Designing a minibinder for 25S rRNA adenine-N(1) methyltransferase

The target is 25S rRNA adenine-N(1) methyltransferase from Saccharomycetales.

Target sequence: MILQQDFMKRDLPKSDKEKYNLISCSLVLNFVPSHEERGQMLKRITQFLKKPVASIDKSQQLRLLSSLFLVLPLPCVTNSRYLDKEHLQKIMKSLGFTQTFYHEAKKVAYWIFDWDGKIQRNASFTKKELHSGSNRNNFCITL

Starting binder: DDIRFLLLPRNRSGPFDVFDSLNPEKVLSEAVKFFSFAIDDDDDEEDREEYAKILKDILERLERAQ

The two are predicted to dock like this:
């Protein structure tokens, strides 16, 4: 079903049945103009994910059914003053996400983050210059 | 037991549209359309094919985890 609504204003799920196993944020975050709104979107995504249920398949591997598929333009993490892959991983870990997949393509980078089911209220990240250079962009995520 | 997917489509200047589905094949089809629109004014089919392959692998893993 396709809904025309602002995700940032969508009513929060009232039960786990209204939540999702996978949320795709593919080439969305880079069009959010505010550093703070980018962080708040990532935080809000956790409110729409189901709590993970431990599942052991026939290979004896634990599987989590609560994930974010994130896609960003590659320069957002390879050519920014305020973000790189390590800093993004720190931000995401602070929200309860573990990175389980990463891939760089020609124009974009791909992540899978598995969520631990815990809503994080105290995560905080301010704007901090990580890399200098006049040719670097200013893509930034703050919480 | 229902696997639920949420796709956040791009909205450059206004509220973000959302896409909600339980059908993996429909999710893949719509996600590739949104990706193509978001990345595109070049005809780079390689990027579209790679995106589709990665997302298909994710969806198949989720279905097997049930």
């Amino acid at each position: 079903m396709i809904l025309q609504q602002d995700f940032m204003k969508r009513d929060l799920p009232k039960s786990d049945k209204e939540k999702y196993n996978l949320i795709s944020c593919s080439l969305v975050l880079n069009f959010v103009p505010s550093h703070e709104e980018r962080g708040q979107m990532l935080k809000r995504i956790t409110q729409f994910l189901k709590k993970p249920v431990a599942s052991i398949d026939k290979s004896q591997q634990l599987r989590l059914l609560s994930s974010l598929f994130l896609v960003l333009p590659l320069p957002c993490v390879t050519n920014s003053r305020y973000l790189d892959k390590e800093h993004l991983q720190k931000i995401m870990k602070s929200l309860g996400f573990t990175q389980t997949f990463y891939h760089e393509a020609k124009k974009v980078a791909y992540w899978i983050f598995d969520w631990d089911g815990k809503i994080q209220r105290n995560a905080s990240f301010t704007k901090k210059e990580l890399h200098s250079g006049s040719n670097r962009n200013n893509f930034c995520i703050t919480l | 037991d229902d696997i639920r997917f949420l796709l956040l489509p791009r909205n450059r200047s206004g509220p973000f549209d959302v896409f909600d589905s339980l059908n993996p094949e429909k999710v893949l089809s719509e996600a590739v359309k949104f990706f193509s629109f978001a990345i595109d004014d070049d005809d780079d089919e390689e990027d579209r094919e790679e995106y589709a392959k990665i997302l298909k692998d994710i969806l198949e893993r989720l279905e097997r985890a049930q």

Every structure and binding effect described here is a computational prediction, not a measurement.

Q: What do the binder mutations R4G, P15K, V18I and D47A do? R4, in the first strand, hydrogen-bonds to the target's K17–K19 backbone and pairs with its N21 and L22. P15, V18 and D47 lie by target D6, L3 and K107, respectively.

A: They are predicted to weaken binding, so the starting design remains the incumbent, the best so far. The binder shifts and position 4 loses its hydrogen bonds. Flexible glycine may loosen the strand.

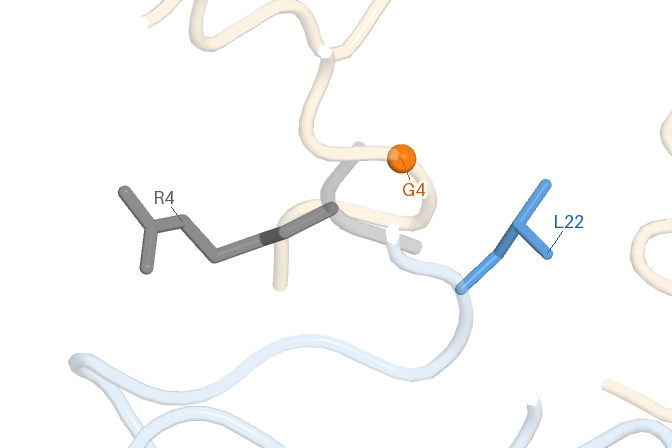
R4G near target L22, with the old binder overlaid on the new pose (old side chain gray, new orange, target residues blue). Throughout, dashed lines are the polar contacts of just the one model drawn; the text counts only contacts that most of the models share.

Q: What about L6H and L8E? Both first-strand leucines rest against target F7 and I23.

A: Predicted binding weakens sharply, and no reliable pose emerges. Burying polar or charged groups in this hydrophobic patch is probably costly.

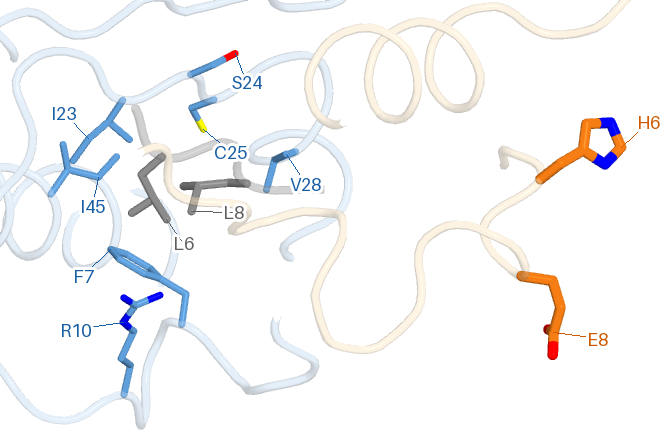
L6H and L8E overlaid on the earlier pose, near target F7, I23 and I45.

Q: How do E30L and L59V fare? These helix positions graze target I2 and L22, respectively.

A: The pair is predicted to weaken binding. L30 settles against target I2 while V59 stays peripheral, so the contacts do not explain the loss.

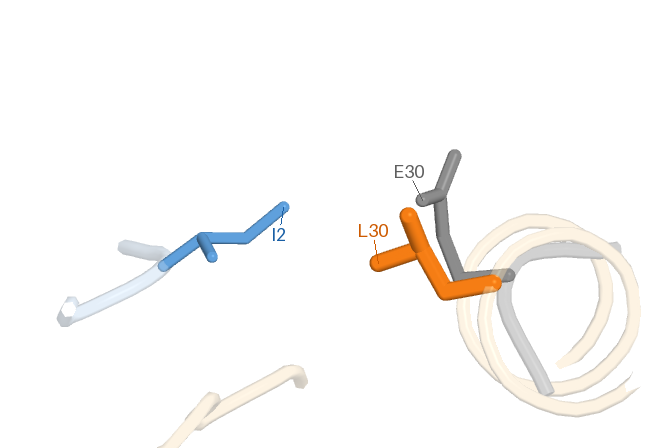
E30L beside target I2.

Q: What follows from R4W, I58M, R61I and A65Y? R4 bonds to the target's backbone. In the second helix, I58 meets target L22, F69 and I112, R61 skims I112, and A65 meets target L65.

A: Binding is predicted to weaken greatly. The variant cannot be placed with confidence, so crowding by the larger side chains is only a guess.

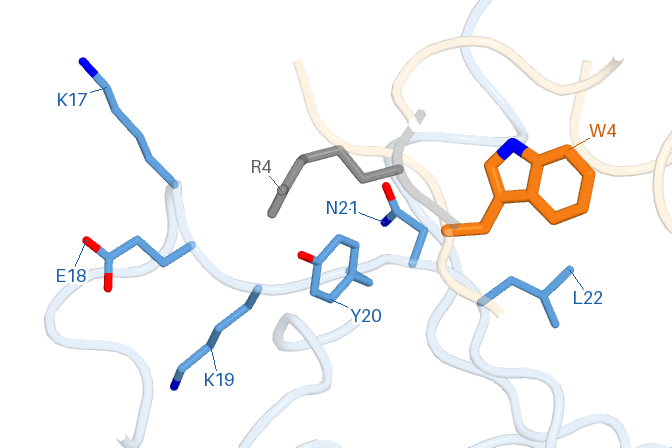
R4W beside target K17 through L22.

Q: And V18W with L55I? V18, in the second strand, pairs with the backbone of target L3, while L55, in the second helix, touches target F69.

A: This variant is predicted to bind far more weakly. I55 keeps its contact, but W18 finds no lasting partner, suggesting that tryptophan fits this strand poorly.

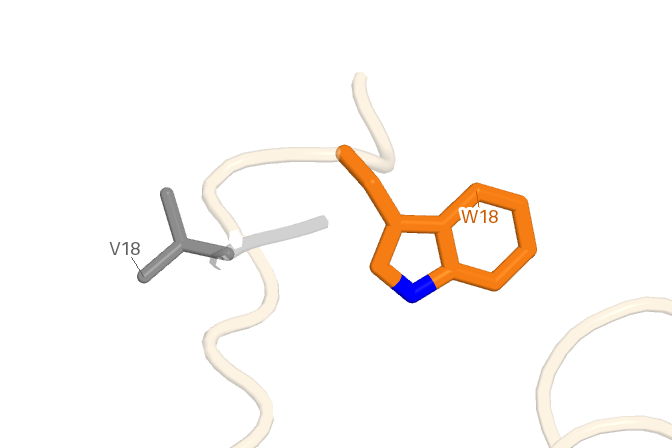
V18W, with the old binder overlaid on the new pose and no target residue near enough to draw.

Q: What happens with V18M, F19W, I39F and E50N? V18 and F19 lie along target M1–L3, I39 in the first helix brushes target L27, and E50 in the second hydrogen-bonds to target H103.

A: Predicted binding drops steeply. F39 gains packing and N50 keeps the hydrogen bond, but M18 loses its backbone pairing and W19 only grazes target M1. Disruption of the second strand may outweigh the gains.

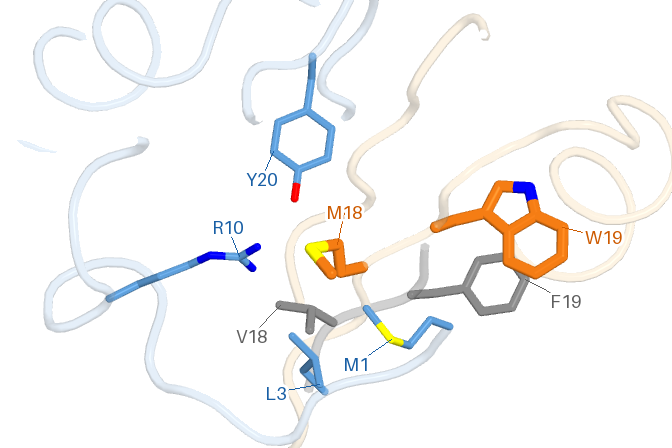
V18M and F19W near target M1, L3, R10 and Y20, with the old binder overlaid on the new pose.

Q: What do R4V, R10D, D47N and R61Y do? R4 bonds to the target's backbone, the binder's loop residue R10 leans on target F31, and the other two make glancing contacts.

A: They are predicted to weaken binding severely, leaving no dependable pose. Removing three arginines changes both charge and hydrogen bonding, but the cause cannot be isolated.

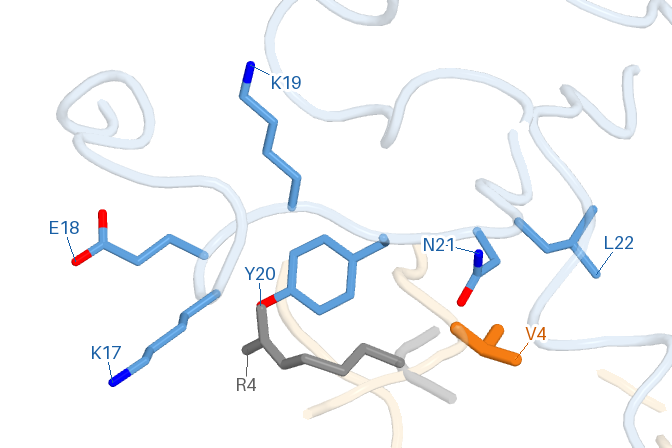
R4V beside target K17 through L22.

Q: How about R4F with F16L? R4 holds the target's K17–L22 stretch, while F16, in a loop, skims target Q5 and D6.

A: Predicted binding is essentially unchanged, and the incumbent stays. The binder shifts and F4 loses arginine's hydrogen bonds, while L16 sits closer to target Q5 and D6 and new bonds reach target K107 and Y110. These changes may cancel out.

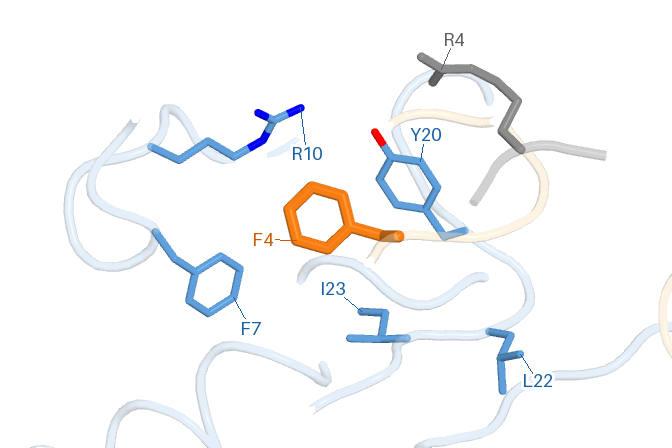
R4F near target F7, Y20 and L22, with the old binder overlaid on the new pose.

Q: What comes of L6F, D17Y, A65N and Q66N? L6 contacts target F7, Y20 and I23, and second-strand D17 brushes target L3–Q5. At the binder's end, A65 meets target L65 and Q66 has no regular partner.

A: The set is predicted to strengthen binding, making this variant the incumbent. Y17 lies against target I2 and Q4, F6 meets target S24, and the asparagines make little contact. The first strand slips by one residue, so I3 now pairs with target N21 and L22, and L7 with target S24. Tyrosine's broad ring may help, though no mutation is tested alone.

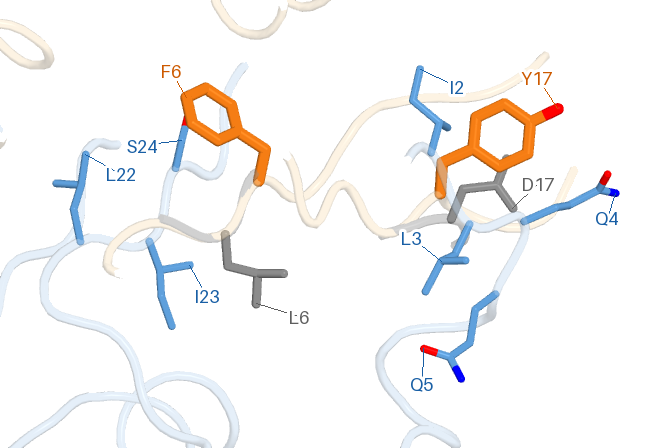
L6F and D17Y with target I2–Q5 and L22–S24.

Q: On this incumbent, what do I3V, F16Q, F19Y and D40G do? I3 pairs with the target's backbone, F16 now nestles among target V28, F31, V32 and M41, F19 touches target I2, and D40 sits in a loop without a partner.

A: Binding is predicted to weaken. V3 keeps its pairing and Y19 moves to target L3, but Q16 leaves the hydrophobic cluster, which probably suits a polar amide less well.

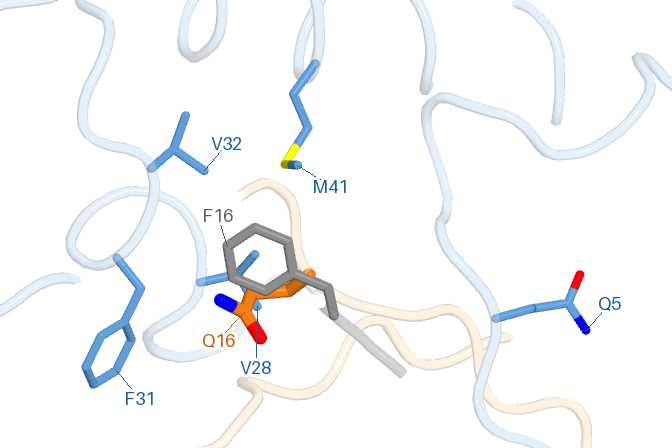
F16Q with target Q5, V28, F31, V32 and M41.

Q: What about R4K and L8I? In the slipped strand, R4 only grazes target Y20 and L22, and L8 grazes target V28.

A: A large loss of binding is predicted. K4 has no stable contact, I8 stays marginal, and I3 loses its pairing. The strand may be poorly seated in this combination.

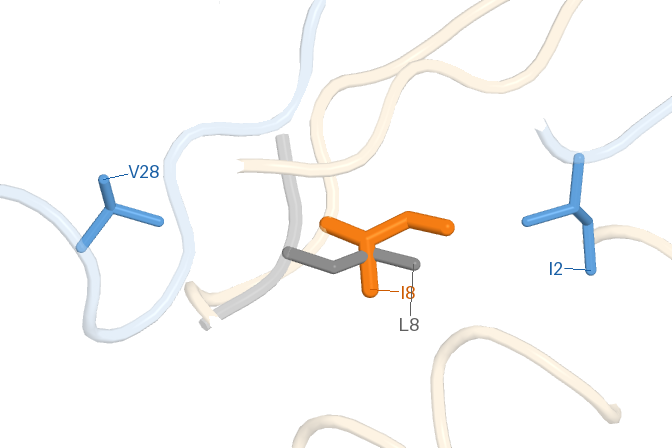
L8I near target I2 and V28.

Q: How do D1G, R12N, Y17F and F35Y fare? Loop residues D1 and R12 make little or no contact, Y17 covers target I2 and Q4, and first-helix F35 meets target L27 and V108.

A: They are predicted to weaken binding substantially. Y35 keeps its partners, but F17 loses target Q4 and I3 comes unpaired. The hydroxyl of Y17 may matter, although the other mutations cloud that reading.

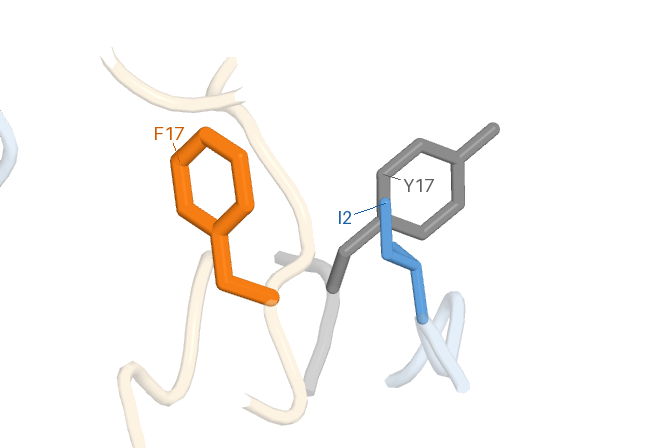
Y17F near target I2, with the old binder overlaid on the new pose.

Q: What if Y17F comes with L8H, F35L and D47L? Y17, L8 and F35 have the contacts just described, and second-helix D47 forms a salt bridge with target K107.

A: Predicted binding is far weaker. The binder shifts, F17 disengages, H8 only skims target F31 and L35 loses target V108. L47 reaches V108 but cannot form a salt bridge. Several losses probably add up.

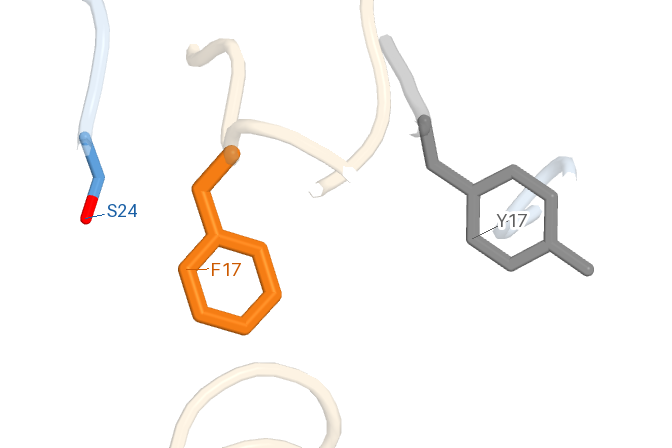
Y17F near target S24, with the old binder overlaid on the new pose.

Q: What results from L7Y, K26M, D47G and I54L? L7 fills the patch formed by target F7, C25, V28 and I45. In the helices, K26 has no partner, D47 pairs with target K107, and I54 meets target F69 and Y110.

A: The mutations are predicted to weaken binding greatly. Y7 merely brushes target V28, the salt bridge disappears, and L54 trades target F69 for F101. Tyrosine may be too large and polar for the patch.

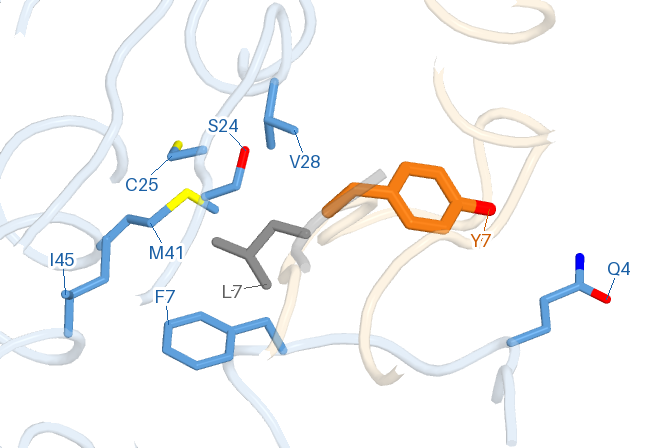
L7Y with target F7, C25, V28 and I45.

Q: And P9E, F19L, D47S and E50D? First-strand P9 rests on target F31 and F19 on target I2, while D47 and E50 engage target K107 and H103.

A: Modelled binding falls sharply. The binder shifts, E9 and L19 lose their packing, and S47 exchanges the salt bridge for a backbone hydrogen bond to target Y110. D50 still bonds to target H103, so the other mutations seem likelier causes.

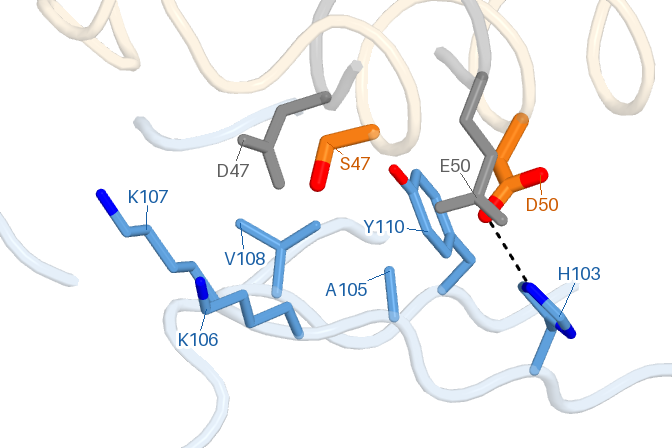
D47S and E50D near target H103, K107 and Y110.

Q: What does R4K do alongside P9L? R4 lightly touches target Y20 and L22, and P9 sits against target F31.

A: This pair is predicted to strengthen binding and carries forward into a new incumbent. K4 hydrogen-bonds to the backbone of target K17 and pairs with target N21 and L22, while L9 reaches target I2. The strand regains its original alignment, returning L8 to the hydrophobic patch. Since R4K fares badly with L8I, context matters: removing proline, which lacks a backbone NH, plausibly lets the strand settle.

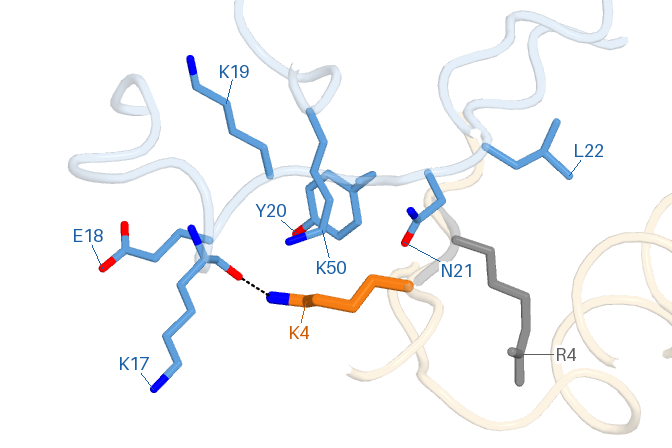
R4K with target K17 through L22 and K50.

Q: What do I3T, R12Y, A38K and I39E do to this incumbent? I3 and R12 touch target N21 and F31, while first-helix A38 and I39 touch target L27 and K107.

A: Binding is predicted to become much weaker. T3 keeps its contact, but the other three lose theirs. Lysine probably suits the nonpolar target L27 poorly, and E39 forms no salt bridge with target K107.

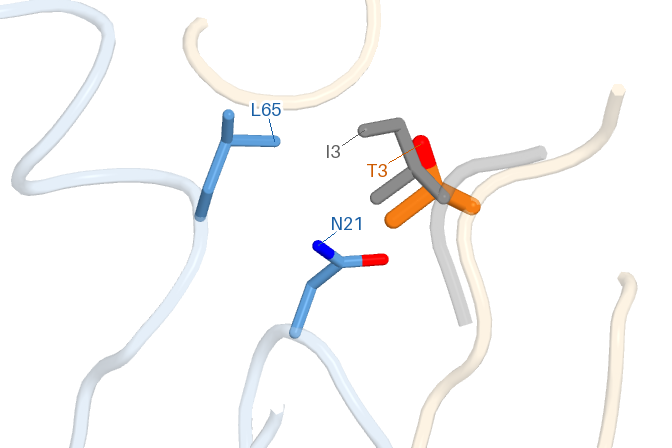
I3T near target N21 and L65.

Q: How about L8I with I58V? L8 contacts target F7, C25, V28 and I45, and I58 contacts target L22, F69 and I112.

A: Predicted binding holds about level, so the incumbent stays. I8 keeps its backbone pairing with target S24 and swaps target C25 for I23, while V58 loses target F69. With the strand in this alignment, conservative hydrophobic changes appear tolerable.

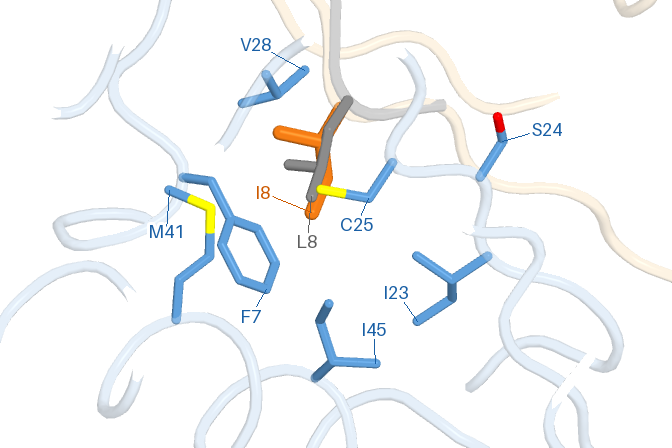
L8I with target F7, I23, S24, C25, V28 and I45.

The best design carries R4K, L6F, P9L, D17Y, A65N and Q66N. It is predicted to bind far more strongly than the start, with a confidently modelled interface.

Final binder: DDIKFFLLLRNRSGPFYVFDSLNPEKVLSEAVKFFSFAIDDDDDEEDREEYAKILKDILERLERNN

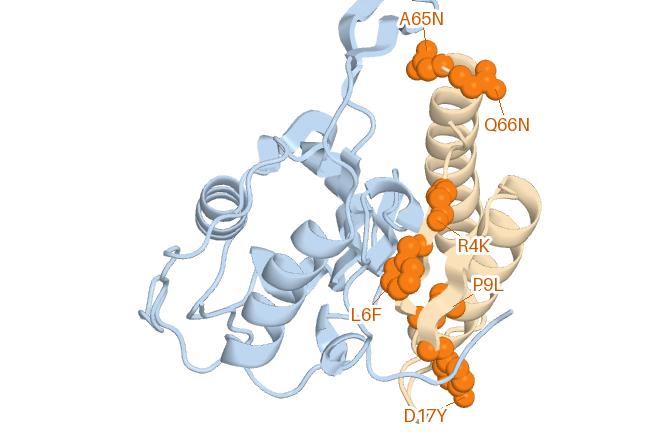
The final complex, with the target pale blue, the binder pale orange and side chains that differ from the start as orange spheres.

For this target, the predictions favor a binder that pairs one strand with target N21–S24 and another with the region around target L3. On the first, K4 reaches the target's backbone, hydrophobic F6 and L8 cover the patch around target F7, and leucine replaces proline at position 9. In and beside the second, they favor aromatic F16, Y17 and F19 with a compact V18. The gains come from combined mutations, so individual contributions remain uncertain.

From the helices, the favored design presents nonpolar F35 and small A38 to target L27, and Y51, I54, L55 and I58 to target F69. Polar contacts complete the interface: E50 bonds to target H103, and acidic loop residues D41 and D44 pair with target K107. The predictions disfavor variants that put polar or charged side chains on the hydrophobic patches, add bulk at position 18, or lose strand pairing without compensating contacts.